The starting design was a 113-residue nanobody modelled against a cystatin domain-containing protein from Flavobacterium.

Target sequence: MSNQTLASLEPIVGGWSEFQKLTVEDLLVFNKALEGYVGVKYTPTKVAIQIVAGTNYRFRCTASVPPYDDAYESVVKIIKPLEGDPYVVKITRI

Starting nanobody: DVQLVESGGGLVQPGGSLRLSCAASESISSKNAMAWYRQGPGEQRELVAVIGIWDIIVYADSVKGRFTISRDNAKNMVYLLMSNLRPEDTAVYYCNRDGTPPWGQGTQVTVSS

Modelled complex:
């Protein structure tokens, strides 16, 4: 970040990161957004983030319906606004 | 309101082990994340381990391979098994749902030779 004495107070619009391992903070966001989701077990394996006013997330997940072992891949898209709880925008099977 | 009571801390030598316990006053469902935080002297509280829905677990890099989070929803208990403890693990340890109040009093862990 180019450091100016007038550091930006505005939201920074950024590109998407590479997919990377989850931090503990990423998992908390994931779990908060998926509160109330039942039936399908989404196991996040990687995450990409985009810093905007808040943070946008793309969680790459394996998906299955316990007790069955069959699994498929999905992307769970989550928005974490500056204020308020994160929420699921879309789940896309890939 | 959920009340959280941490216990199991103490003084231990480097390389030692401790098991922390967290008793919750309300049921913990498999839909809730539970987490352990720690706050060292003069430091901000930091997140060290999360157990989420379906018991999916992530650890902070500083404790990965040494700490094990688990829970028993029937008993409203969350645990942190700490192994191969180091002086930098010295902190007050707290359990919490999602990093929001209320916080318990925590349990002190001191790793000293």
């Amino acid at each position: 970040m180019s450091n100016q004495t007038l550091a930006s107070l505005e939201p920074i619009v950024g590109g998407w990161s590479e997919f990377q391992k989850l931090t503990v903070e990423d998992l908390l966001v994931f779990n908060k957004a998926l509160e109330g989701y039942v039936g399908v077990k989404y196991t996040p394996t990687k995450v990409a983030i985009q810093i905007v006013a808040g943070t946008n997330y793309r969680f790459r997940c394996t998906a299955s319906v316990p007790p069955y072992d069959d699994a498929y891949e999905s992307v769970v898209k989550i928005i974490k606004p500056l204020e308020g709880d994160p929420y699921v925008v879309k789940i896309t099977r890939i | 309101d959920v009340q959280l009571v941490e216990s199991g801390g103490g003084l231990v030598q480097p390389g030692g082990s401790l098991r922390l316990s967290c008793a919750a006053s309300e049921s913990i469902s498999s839909k809730n994340a539970m987490a352990w935080y720690r706050q060292g002297p003069g430091e901000q509280r930091e997140l060290v381990a999360v157990i989420g829905i379906w018991d999916i677990i992530v650890y902070a890099d500083s404790v990965k391979g040494r700490f094990t989070i688990s829970r028993d929803n029937a008993k409203n208990m969350v645990y942190l098994l700490m192994s191969n403890l180091r002086p930098e693990d010295t902190a007050v340890y707290y359990c919490n749902r999602d990093g929001t109040p209320p916080w318990g009093q925590g349990t002190q862990v001191t790793v000293s030779s």

Numbering is sequential along each chain, without an antibody scheme. All structures and changes in binding were computed, with none measured.

The nanobody lay along a target helix. Its framework L47 and CDR2 residues V50 and V58 covered the patch around target V24, L27 and L28, while binder A33 and the backbone of I53 met target N31. Beside the helix, binder W54 rested against target K41 and P66, and I56 against target T43 and P44. Binder D61 and D98 formed salt bridges with target K21 and K32, respectively, and binder K64 sat near the like charge of K21. Each variant was built on the best design so far, the template.

The first variant paired N32Y with I56N, and the model left the interface about as strong as before. In CDR1, Y32 lay against target E35, which asparagine had only grazed. In CDR2, N56 gave up the isoleucine's packing against target T43 and P44. A gain may have offset a loss, and the template stayed.

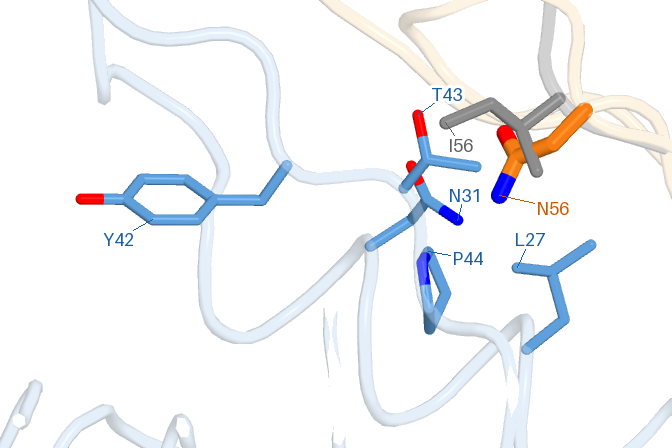
I56N beside target L27, T43 and P44, with the old side chain gray, the new one orange and target residues blue. Throughout, dashed lines are the polar contacts of just the one model drawn; the description keeps to bonds found in a majority of the models.

With W54F and V58F, predicted binding worsened sharply. The variant could not be placed reliably on the target. The pair shrank the ring beside target K41 and P66 and added bulk where valine had met target L22, T23, V24 and L27. Either could have been responsible.

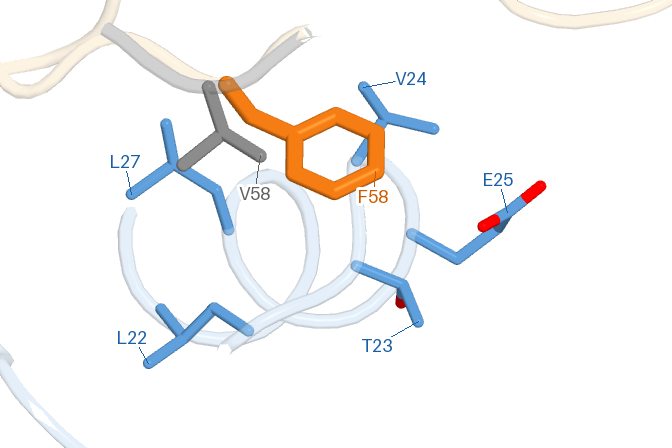
V58F overlaid on the template's pose, near target L22, T23, V24 and L27.

N32D was evaluated next, and the computed call was favorable. The aspartate itself only brushed target N31, but binder K31 gained a backbone hydrogen bond to that residue and I53 settled against it. W54 traded target P66 for Y42. The benefit seemed indirect, perhaps through loop positioning, and this variant became the template.

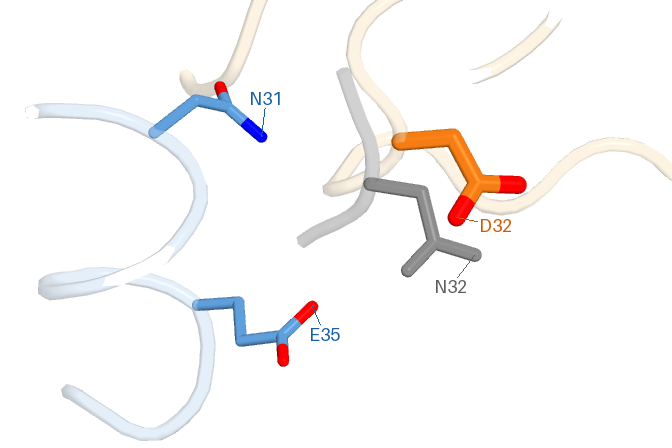
N32D near target N31 and E35.

D32L with W54V greatly lowered the predicted affinity. No dependable complex emerged. Valine probably could not span target K41 and Y42 as the tryptophan had, though the simultaneous loss of the aspartate left the cause open.

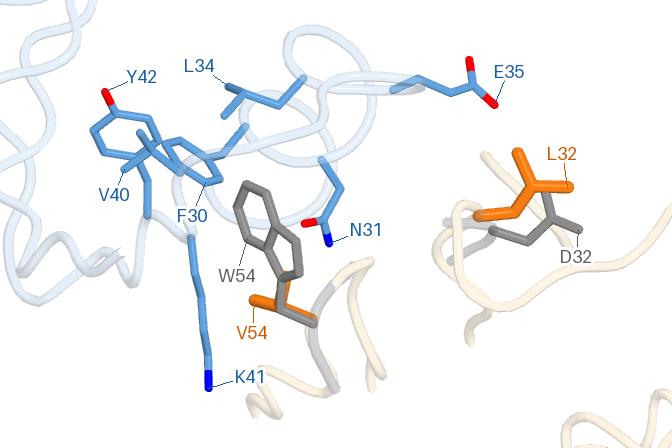
W54V and D32L with target N31, E35, K41 and Y42.

The model had V50T with G52N weakening the interface severely. The binding position became uncertain. Threonine put a hydroxyl where valine had covered the nonpolar target V24, L27 and L28, and asparagine added a side chain where glycine had skimmed target L27 and N31. Both were plausible costs.

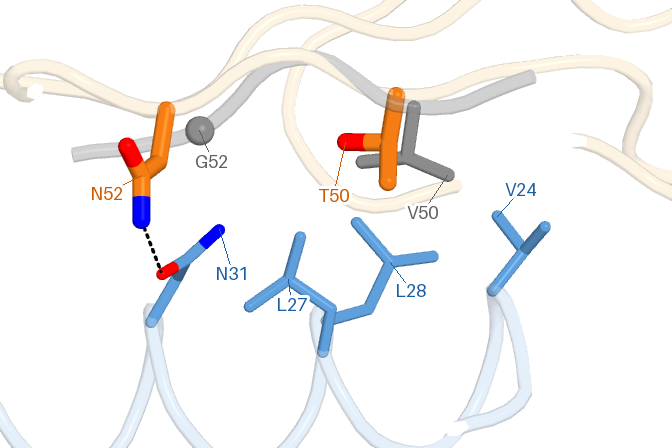
V50T and G52N with target V24, L27, L28 and N31.

Predicted binding fell steeply with W54F alone. Although phenylalanine kept an aromatic ring at the site facing target K41 and Y42, the model found no convincing arrangement. The larger surface of tryptophan, or its ring NH, apparently mattered.

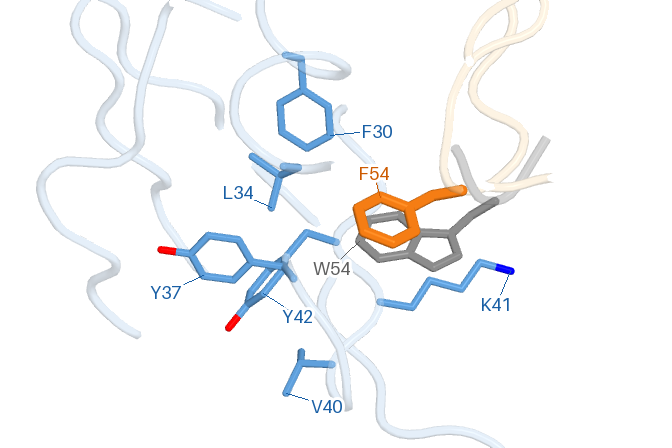
W54F overlaid on the template's pose, near target V40, K41 and Y42.

For G52S, the computed verdict was strongly unfavorable. Even this small side chain left the complex unresolved. Glycine had lain just against target L27 and N31, so there may have been no spare room, or CDR2 may have needed a backbone shape that glycine adopts most easily.

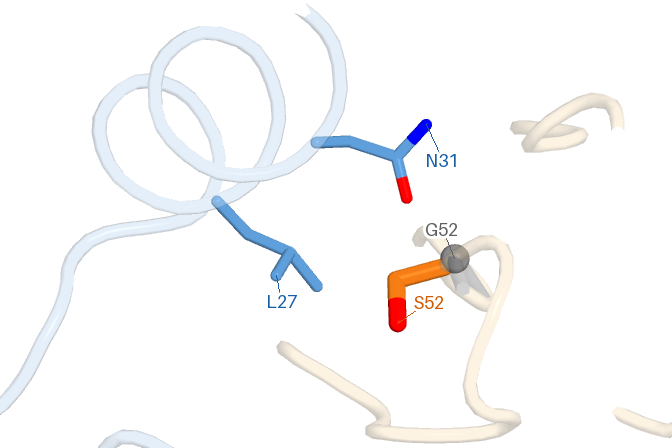
G52S overlaid on the template's pose, beside target L27 and N31.

Relative to the template, G52R with I56V had a much lower predicted affinity. Again there was no trustworthy placement. Arginine was far bulkier than the serine already tried at position 52, which may have been enough, and valine also shortened the side chain facing target L27, T43 and P44.

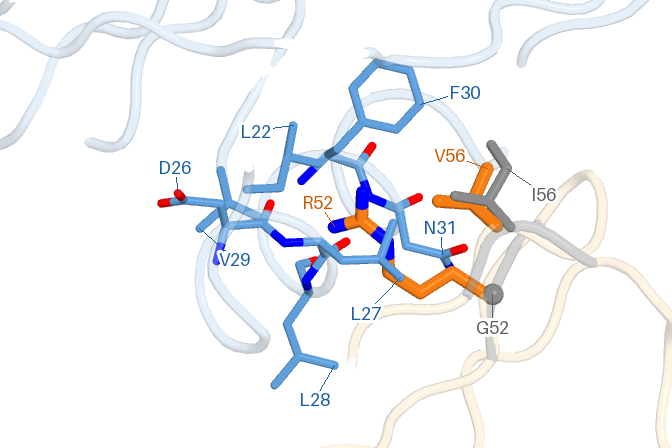
G52R and I56V overlaid on the template's pose, near target L22, L27, F30 and N31.

According to the model, K31R with I53M strengthened the interface. Binder K31 had hydrogen-bonded to the backbone of target Y37, and arginine, with more donors, reached the backbone of L34 as well. M53 extended the isoleucine's packing from target N31 to L34. Both positions kept their backbone bonds to N31. W54 returned from target Y42 to P66, and the D61 salt bridge lapsed. The pair entered the template together, their shares of the gain unresolved.

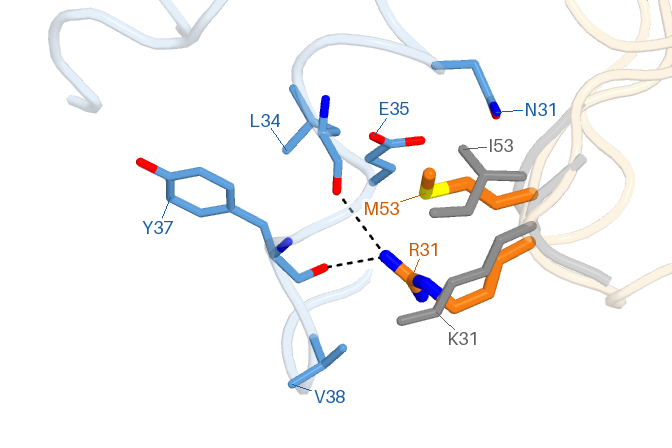
K31R and I53M with target N31, L34, E35 and Y37.

With R31F and M34V, expected binding deteriorated badly. No reliable complex was found. A phenyl ring could not supply the arginine's hydrogen bonds to the target backbone. Binder M34 had made no lasting target contact, but replacing it could have disturbed the nanobody's own core.

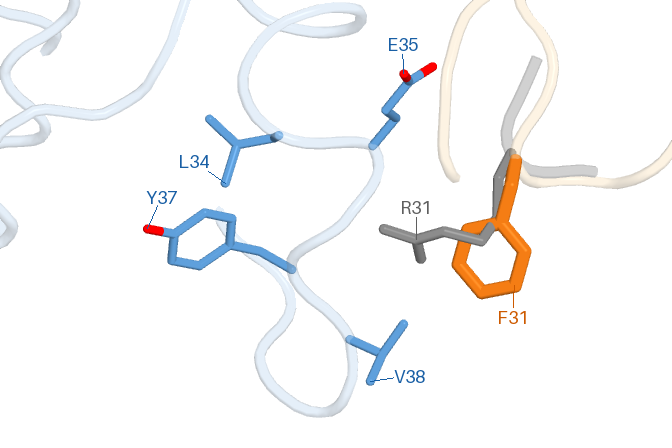
R31F overlaid on the template's pose, near target L34, E35, Y37 and V38.

V50W with V58L drew a very unfavorable prediction. The model could not settle on a binding position. Both valines had fitted against target V24 and L27, and enlarging them together probably overfilled that patch despite keeping it hydrophobic.

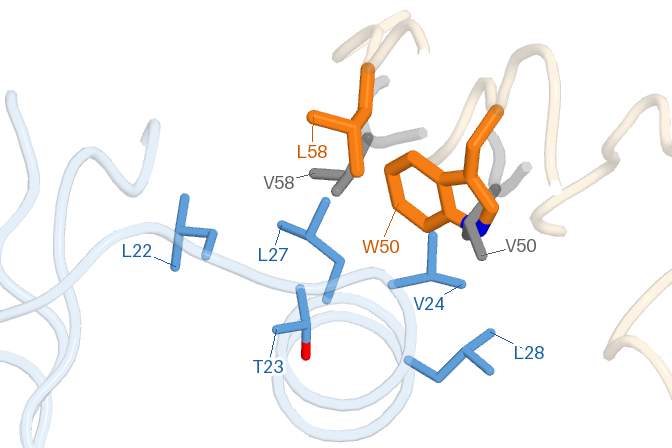
V58L and V50W with target V24, L27 and L28.

I56V on its own lowered the predicted affinity. Valine still met target L27 and P44 but no longer reached T43, suggesting that the extra carbon of isoleucine did useful work against the strand.

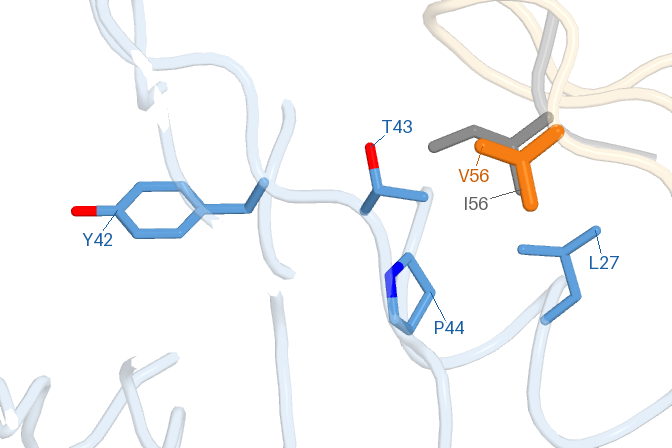
I56V with target L27, T43 and P44.

In the model, M53I with V58I weakened the interface greatly. Restoring isoleucine at position 53 removed the contact with target L34, and W54 lost target P66. I58 touched the same residues as the valine. These modest contact changes did not fully explain so large a drop.

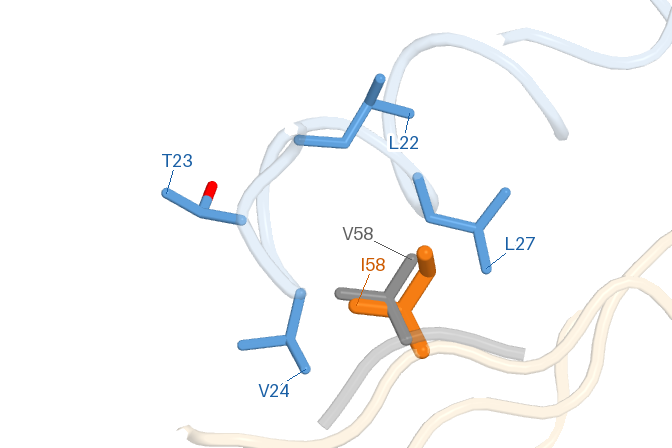
V58I with target L22, T23, V24 and L27.

Computed binding improved with D32K and T100K. Where aspartate had only brushed target N31, binder K32 formed a salt bridge with target E35, although it also approached the target's own K32. In CDR3, position 100 went from no persistent contact to a salt bridge with target D85, and the bridge from binder D61 to target K21 returned. Both lysines had found acidic partners, and both were carried into the new template.

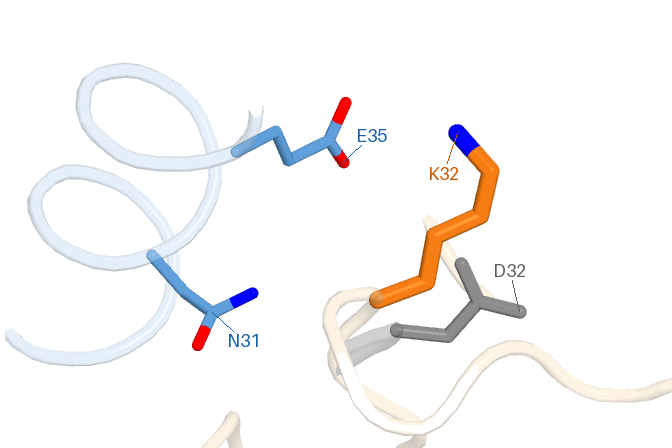
D32K near target N31 and E35.

G52D was assessed on this template, and the prediction was strongly unfavorable. Aspartate lay against target N31 and hydrogen-bonded to it, but binder R31 lost its bonds to target N31 and E35, and binder K32 lost its salt bridge. Accommodating the side chain seemed to dislodge CDR1.

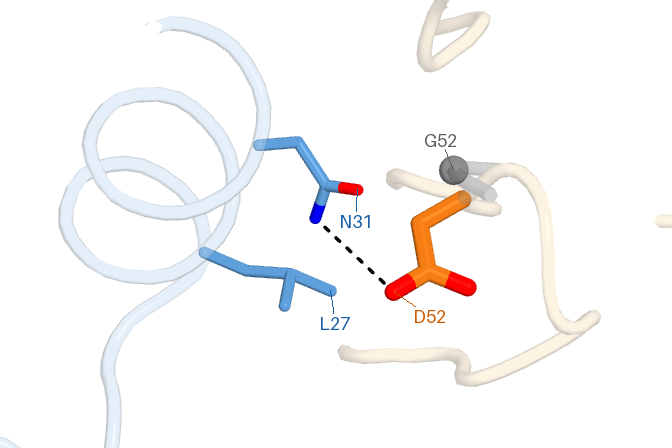
G52D beside target L27 and N31.

With R31Y, the modelled affinity was lowered. In this template, arginine had bonded to target N31 and the backbone of E35 while resting against V38. Tyrosine kept only a glancing contact with N31, and easing the repulsion between binder K32 and target K32 evidently did not compensate.

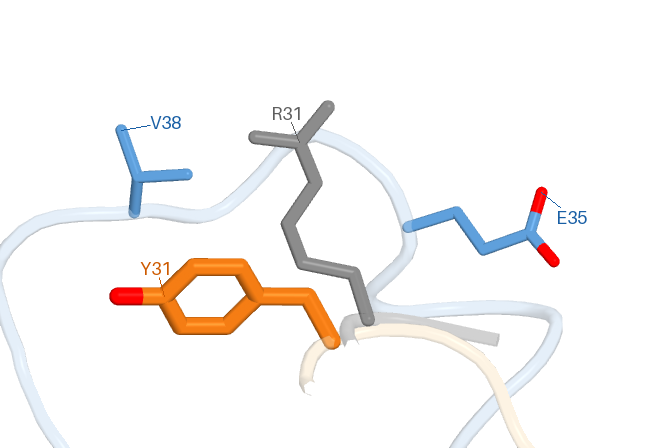
R31Y near target E35 and V38.

The model indicated that K32Y weakened the interface. Tyrosine lay against target E35 but could not form a salt bridge, and binder R31 lost its bond to target N31 and its contact with V38. Binder D98 paired with target K32 while also nearing the like charge of E35. Lysine appeared the better partner for that glutamate.

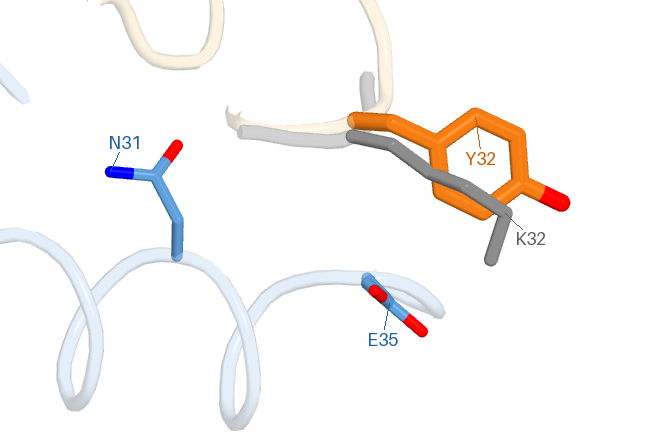
K32Y near target N31 and E35.

Predicted binding worsened markedly with R31K and A33L. Binder K31 held none of the arginine's contacts. L33 reached target L28 as well as N31, but binder V50 lost L28 and L47 lost target E25. The leucine may have propped the surfaces apart, though its effect was not isolated.

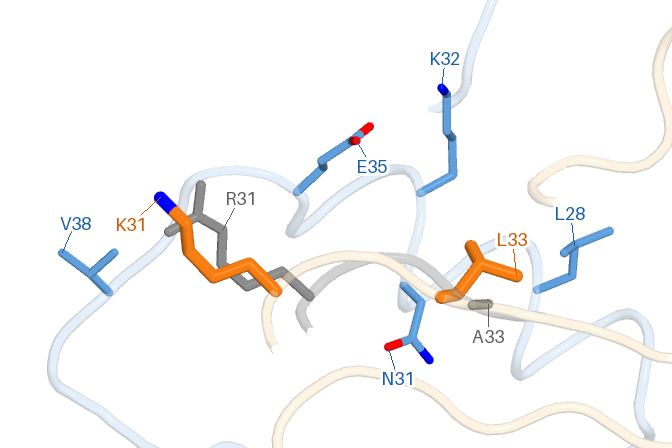
R31K and A33L with target L28, N31, E35 and V38.

I56N was evaluated alone, and the computed call was unfavorable. Asparagine kept target L27 and P44 and added a hydrogen bond to the backbone of Y42, but lost T43. Binder W54 exchanged target P66 for V40, R31 left target V38, and the K100 salt bridge broke. The new bond apparently did not repay these losses, and the template stayed.

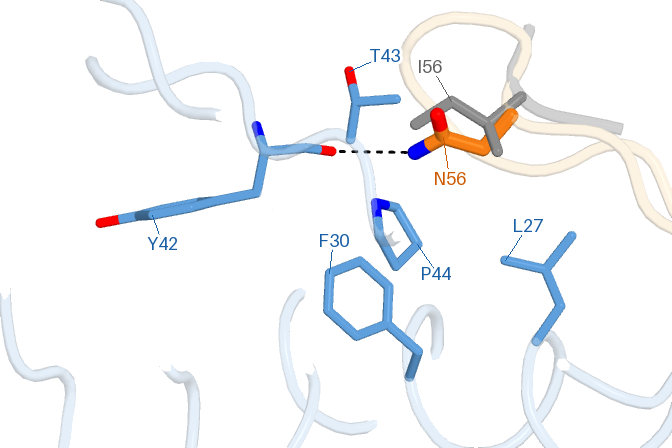
I56N with target L27, Y42, T43 and P44.

The best design carried K31R, N32K (by way of aspartate), I53M and T100K. It was predicted to bind far better than the starting nanobody, with a confidently modelled interface.

Final sequence: DVQLVESGGGLVQPGGSLRLSCAASESISSRKAMAWYRQGPGEQRELVAVIGMWDIIVYADSVKGRFTISRDNAKNMVYLLMSNLRPEDTAVYYCNRDGKPPWGQGTQVTVSS

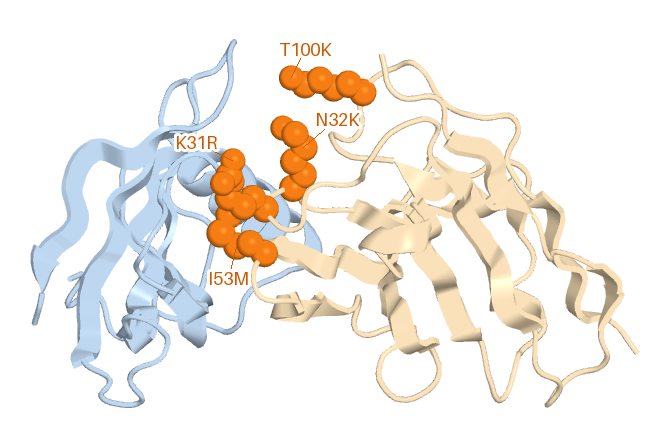
The final complex, with the target pale blue, the binder pale orange and side chains that differ from the start as orange spheres.

For this target, the predictions favored a close hydrophobic fit over the V24, L27 and L28 patch, supplied by binder L47, V50 and V58. In CDR2 they favored glycine at 52, tryptophan at 54 beside target K41 and P66, and isoleucine at 56 to reach T43. Methionine at 53, reaching target L34, also belonged to the preferred set, though it was never tested alone. Around the end of the helix, they favored arginine at binder position 31 to hydrogen-bond to the target backbone, and lysine at 32 opposite target E35. Lysine at 100 suited target D85, with its separate contribution unknown.

The predictions argued against every side chain tried at binder position 52, smaller residues at 54 and 56, and aromatic rings at 31. Extra bulk at 33, 50 or 58 and a polar residue at 50 also fared poorly, but only in paired replacements, so those cautions were less certain.